Changing a minibinder against a DUF4376 protein

The target is a DUF4376 domain-containing protein from Rhodospirillales, or possibly one domain of it. Its binding site runs along a helix, through an acidic loop and onto a strand.

Target sequence: MPTITKIAKLTSPLRQIRFEAERRITKGIFVNGSPFRCDEVSSQRVGEIVQAFADELIDEDGVRFATAAGVLMTLTSEAQARLIFDAMRHYRQACLAVSAQLQTDPPTVISDDAHWPVPESVTV

The starting binder is a helical miniprotein of 64 residues: MPSRHESLFDRLEKRYERVLRRDPSEARRLLDRIIQIFVQLGLSPEEVRRMFRPRMKRYLANNR

All structures here, and all verdicts on binding, come from computation rather than measurement. Each mutant is compared with the parent sequence, the best design up to that point, and its replacements are kept only if it does better. Residues belong to the binder unless assigned to the target.

1. Q: In the third helix, Glu46 lies near the like charge of target Glu56, and Lys57 forms a salt bridge with target Asp59. True or false: p.Glu46Ala with p.Lys57Tyr strengthens predicted binding. A: False; predicted binding gets far weaker, and no reliable pose emerges. A bulky ring may suit the acidic loop poorly, though either replacement could be responsible.

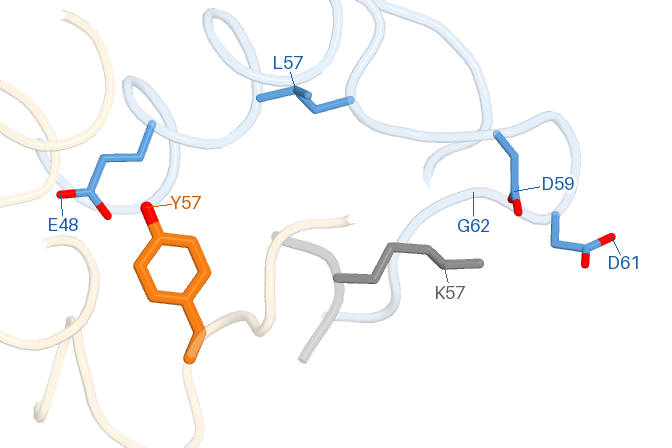
The p.Lys57Tyr replacement near target Asp59 and Asp61, with the old side chain gray, the new one orange and target residues blue. The close-ups each come from a single predicted structure, whose polar contacts are dashed; only those that persist from model to model count as bonds in the text.

2. Q: Neither Ser7, in the first helix, nor the terminal Arg64 touches the target consistently. Do p.Ser7Arg and p.Arg64Pro together favour or disfavour binding? A: They favour predicted binding, and both enter the parent sequence. Arg7 makes no lasting contact, but Pro64 forms a backbone hydrogen bond with the backbone of target Ala66. Lys57 gains a salt bridge to target Asp61, Glu46 moves away from target Glu56, and Leu60 leaves target Ile49. Proline may steady the tail, although its contribution is not isolated.

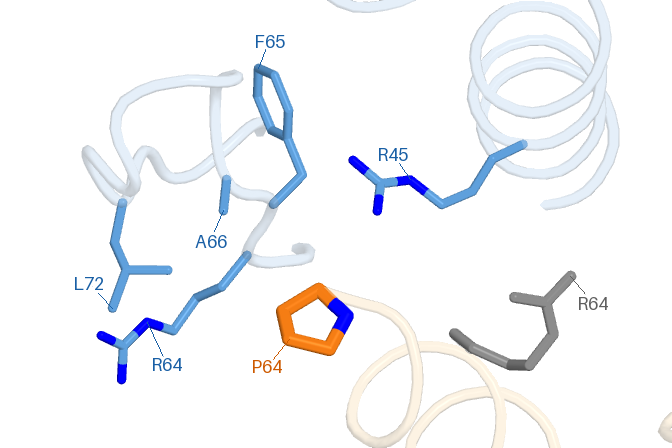
The p.Arg64Pro replacement near target Arg64, Phe65 and Ala66.

3. Q: Tyr16, in the first helix, grazes target Leu57, while Pro64 bonds to target Ala66. Does p.Tyr16Met with p.Pro64Thr improve binding, or is it a liability? A: The pair is a large predicted liability, leaving the binder's placement uncertain. Threonine could offer the same backbone bond, so the cause may be a looser tail or the missing aromatic ring.

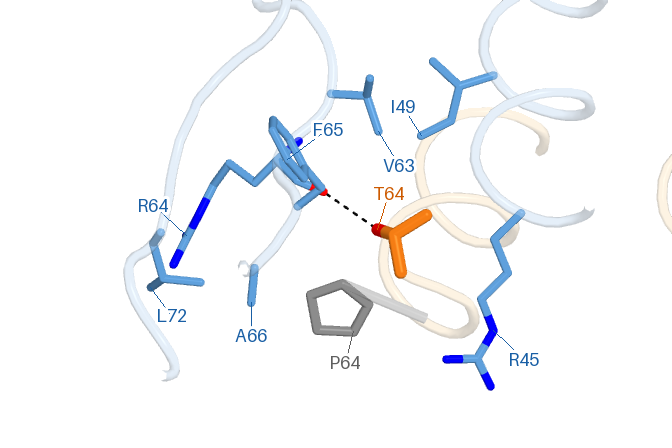
The p.Pro64Thr replacement near target Val63, Phe65 and Ala66.

4. Q: Arg28, in the second helix, rests on target Gln51 and pairs with target Asp55. Arg49, in the third, hydrogen-bonds to that aspartate's backbone and lies against target Leu57. Would p.Arg28Met with p.Arg49Tyr strengthen the grip? A: No, the modelled grip weakens greatly, with no convincing pose. Removing two positive, hydrogen-bonding groups beside an acidic surface is a plausible cause, but their effects cannot be separated.

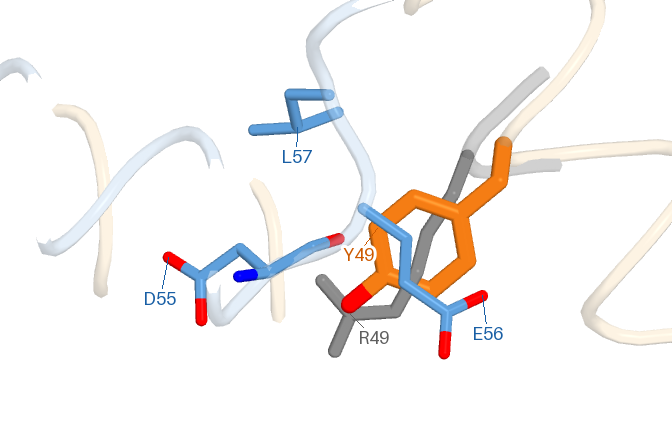
The p.Arg49Tyr replacement near target Asp55, Glu56 and Leu57.

5. Q: In the third helix, Phe52 brushes target Leu57. Arg53 lies against that leucine and hydrogen-bonds to the backbone of target Glu56. True or false: p.Phe52Leu with p.Arg53His strengthens predicted binding. A: False; it falls steeply, and the mutant finds no dependable position. Histidine may be too short to reach the loop backbone, and leucine may contribute to the loss.

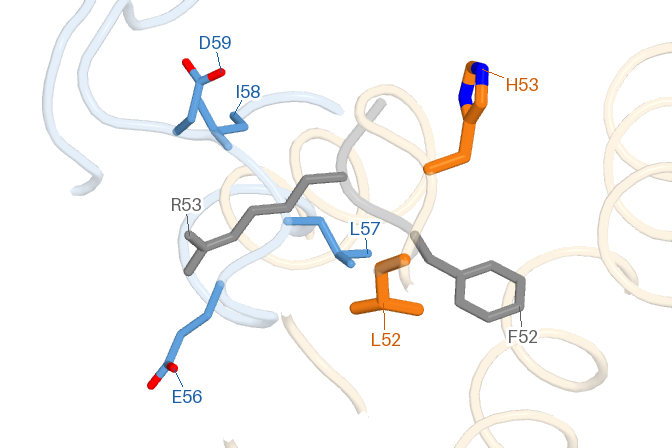
The p.Arg53His and p.Phe52Leu replacements near target Glu56 and Leu57.

6. Q: Arg53 makes the same contacts with target Glu56 and Leu57. Does p.Arg53Gln alone favour or disfavour binding? A: It strongly disfavours predicted binding, and no trustworthy pose remains. Glutamine can donate hydrogen bonds but is shorter and neutral, suggesting that this position needs arginine's reach, charge or both.

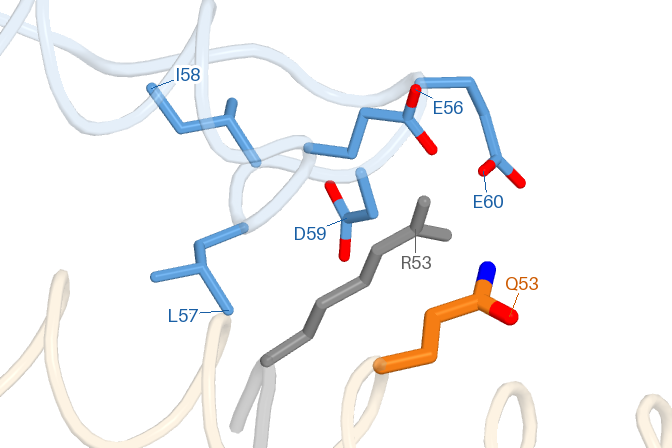
The p.Arg53Gln replacement near target Glu56, Leu57 and Asp59.

7. Q: Arg49 bonds to the backbone of target Asp55 and rests on target Leu57. Does p.Arg49Lys improve binding, or is it a liability? A: It improves predicted binding greatly and joins the parent sequence. Lys49 stays on the leucine and exchanges the backbone bond for a salt bridge with target Glu56. Tyr16 settles onto target Leu57, and Leu20 onto target Glu48 and Gln51. Meanwhile Pro24, Arg28 and Met56 lose their packing on target Glu48, Gln51 and Ala52, respectively. Lysine's compact charged tip apparently allows a better charge pair and a shift in seating.

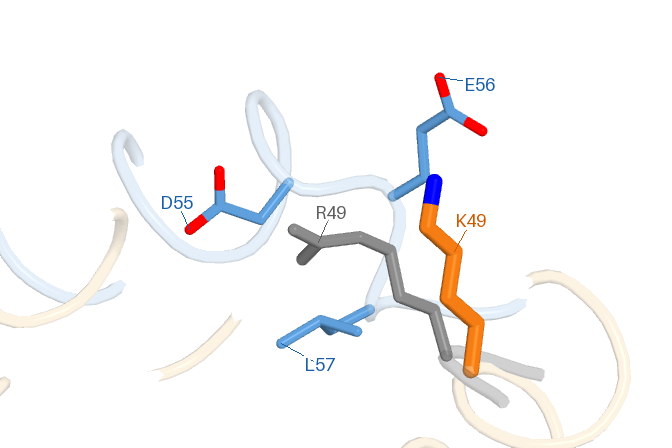
The p.Arg49Lys replacement near target Asp55, Glu56 and Leu57.

8. Q: Lys57 forms salt bridges with target Asp59 and Asp61. Would p.Lys57Pro strengthen the grip? A: No, the predicted grip is much weaker, with no settled pose. Proline cannot bond to either aspartate and lacks the backbone NH a helix needs, so it may also distort the third helix.

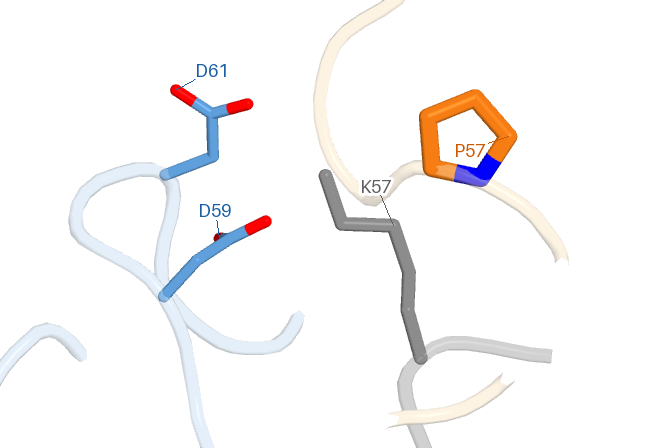
The p.Lys57Pro replacement near target Asp59 and Asp61.

9. Q: Arg28 retains its salt bridge with target Asp55. True or false: p.Arg28Asn strengthens predicted binding. A: False; it drops sharply, and the complex cannot be placed with confidence. Asparagine may remove the bridge without offering a well-aimed hydrogen bond in return, and it is a poor helix former.

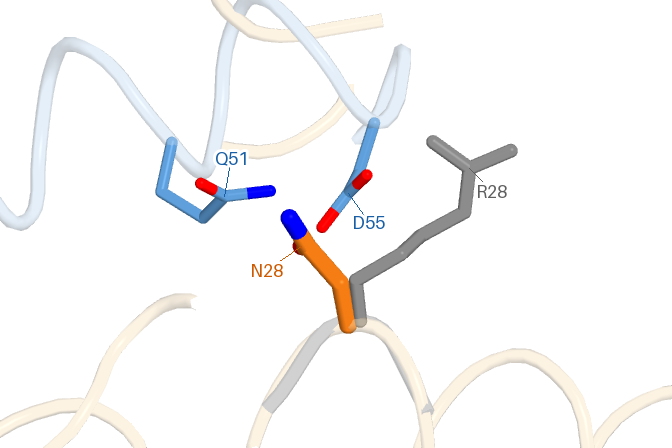
The p.Arg28Asn replacement near target Gln51 and Asp55.

10. Q: Arg28 pairs with target Asp55, and Leu60, late in the third helix, touches target Ile58 and Val63. Do p.Arg28Ser and p.Leu60Phe together favour or disfavour binding? A: They favour predicted binding, and the parent sequence takes both. Ser28 hydrogen-bonds to target Gln51 and Asp55 and nestles against the glutamine, so positive charge is not essential here in this mutant. Phe60 keeps leucine's contacts and adds target Glu48, Ile49 and Ala52. Its ring probably fills this mostly hydrophobic patch better, but neither replacement can take sole credit.

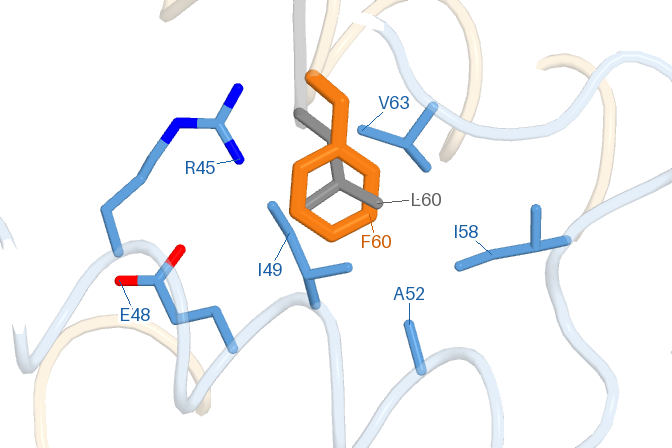
The p.Leu60Phe replacement among target Glu48, Ile49, Ala52, Ile58 and Val63.

11. Q: In the first helix, Tyr16 rests on target Leu57. Leu20 lies against target Glu48 and bonds through its backbone to target Gln44. Does p.Tyr16Phe with p.Leu20Tyr improve binding, or is it a liability? A: The pair is a severe predicted liability, giving no credible pose. A ring at position 20 may crowd the target helix, or the hydroxyl of Tyr16 may matter in a way its contacts do not reveal.

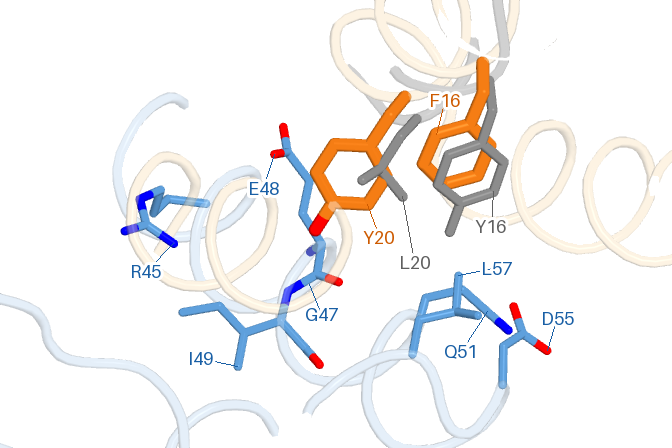
The p.Leu20Tyr and p.Tyr16Phe replacements near target Glu48, Gln51 and Leu57.

12. Q: Phe52 leans on target Leu57, and Phe60 fills the patch around target Ile49, Ile58 and Val63. Would p.Phe52Val with p.Phe60Tyr strengthen the grip? A: No, the computed grip is far weaker and the pose unresolved. Valine may leave a gap, while tyrosine may push a hydroxyl into nonpolar surroundings; either could account for the loss.

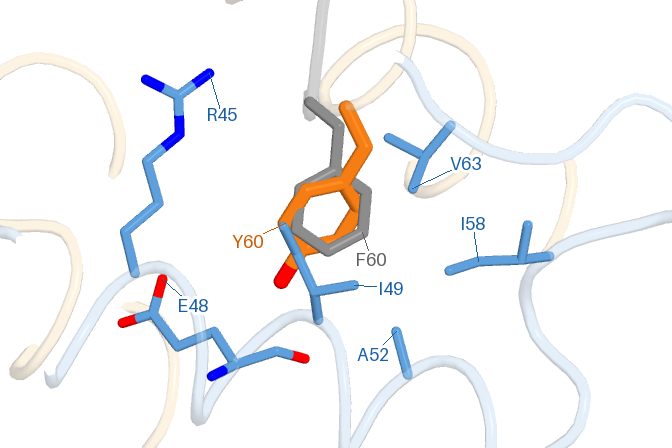
The p.Phe60Tyr replacement near target Ile49, Ala52, Ile58 and Val63.

13. Q: Arg21, in the first helix, hydrogen-bonds through its backbone to target Gln44. True or false: p.Arg21His strengthens predicted binding. A: False; it is essentially unchanged, so the parent sequence keeps arginine. His21 preserves the bond and adds another to target Glu48, to no evident benefit. The tolerance probably arises because the original contact uses only the backbone.

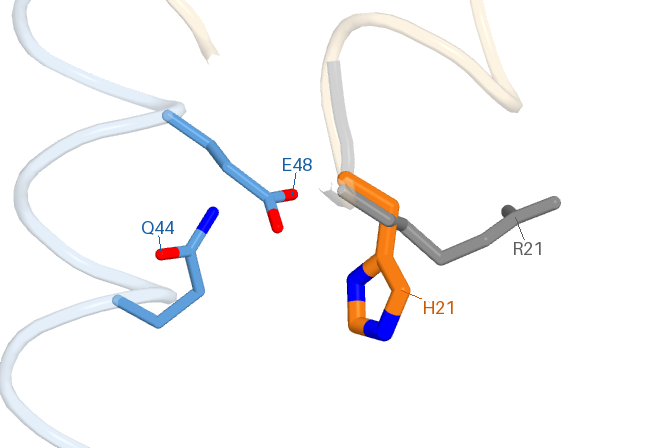
The p.Arg21His replacement near target Gln44 and Glu48.

14. Q: Lys57 still bridges to target Asp59 and Asp61. Does p.Lys57Asn favour or disfavour binding? A: It is predicted to do neither, and lysine stays. Asn57 replaces both salt bridges with a hydrogen bond to target Asp59. A suitably placed polar group seems sufficient here, so lost charge alone is unlikely to explain the tyrosine and proline mutants.

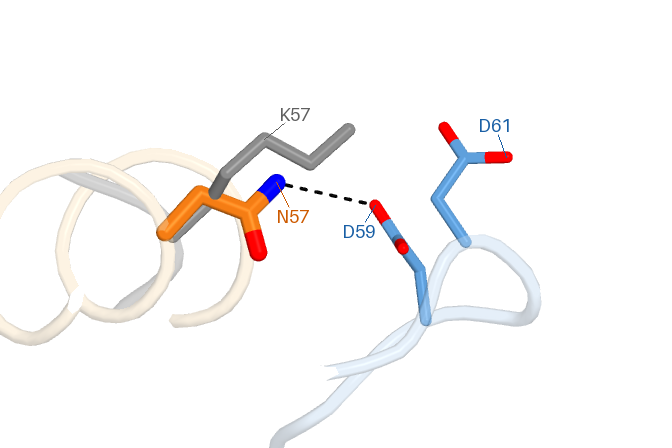
The p.Lys57Asn replacement near target Asp59 and Asp61.

15. Q: Arg53 bonds to the backbone of target Glu56 and lies across target Leu57 and Asp59. Tyr59, in the same helix, touches and hydrogen-bonds to target Glu48. Does p.Arg53His with p.Tyr59Phe improve binding, or is it a liability? A: The pair is a major predicted liability, with no clear pose. Phenylalanine cannot make tyrosine's hydrogen bond, but the earlier mutants at position 53 suggest that losing arginine could be enough.

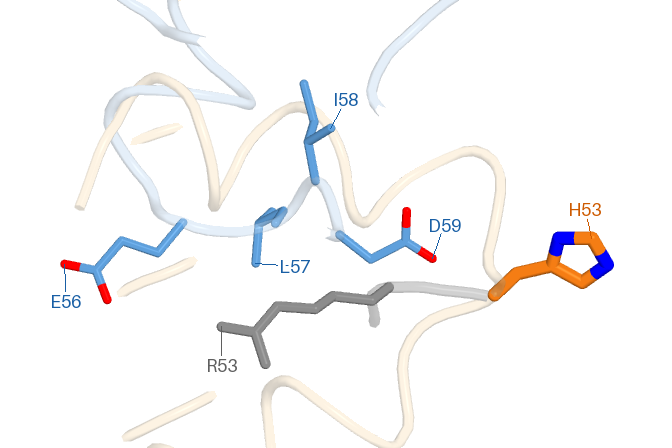
The p.Arg53His replacement near target Glu56, Leu57 and Asp59.

16. Q: Leu20 rests on target Glu48, with its backbone bonded to target Gln44. Would p.Leu20Gln strengthen the grip? A: No, it weakens the modelled grip greatly. Gln20 only skims target Glu48 and Ala52, and the backbone bond disappears. A nonpolar side chain of leucine's size probably seats the first helix against the target.

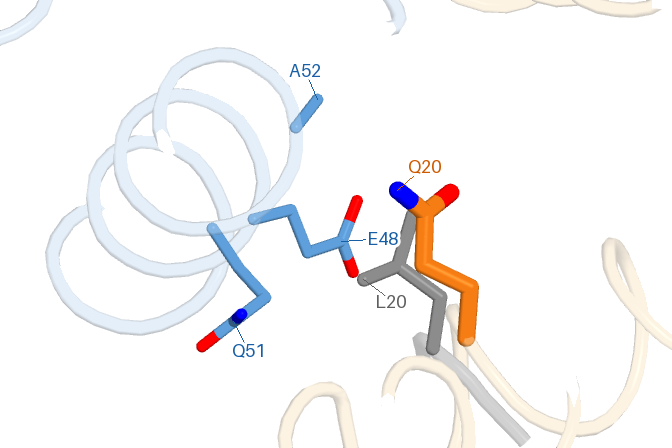
The p.Leu20Gln replacement near target Glu48, Gln51 and Ala52.

The best design is the mutant from trial 10, carrying p.Ser7Arg, p.Arg28Ser, p.Arg49Lys, p.Leu60Phe and p.Arg64Pro. It is predicted to bind far better than the starting binder, and its interface is modelled with confidence.

Final sequence: MPSRHERLFDRLEKRYERVLRRDPSEASRLLDRIIQIFVQLGLSPEEVKRMFRPRMKRYFANNP

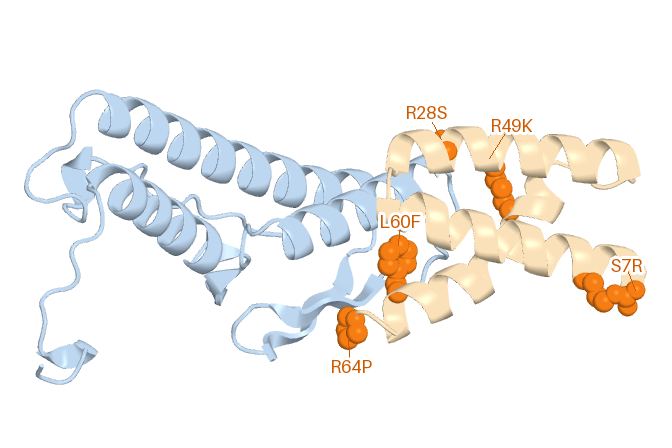
The final complex, with the target pale blue, the binder pale orange and side chains that differ from the start as orange spheres.

The predictions favour a binder that surrounds target Leu57, here with Tyr16, Leu31, Phe52, Met56 and the stems of Lys49 and Arg53. Along the acidic loop, they favour lysine at 49 to pair with target Glu56, arginine at 53 to reach the backbone, and lysine or asparagine at 57 to meet target Asp59. Against the target helix, they favour leucine at 20, while position 21 accepts arginine or histidine. They also favour Ser28, bonding to target Gln51 and Asp55, together with Phe60 in the hydrophobic patch around target Ile49, Ile58 and Val63.

The clearest predicted changes to avoid are glutamine at 20 or 53, asparagine at 28 and proline at 57. Shrinking Phe52, altering Tyr16, Tyr59 or Pro64, and placing tyrosine at 20, 49, 57 or 60 also call for caution, although that evidence comes only from paired replacements.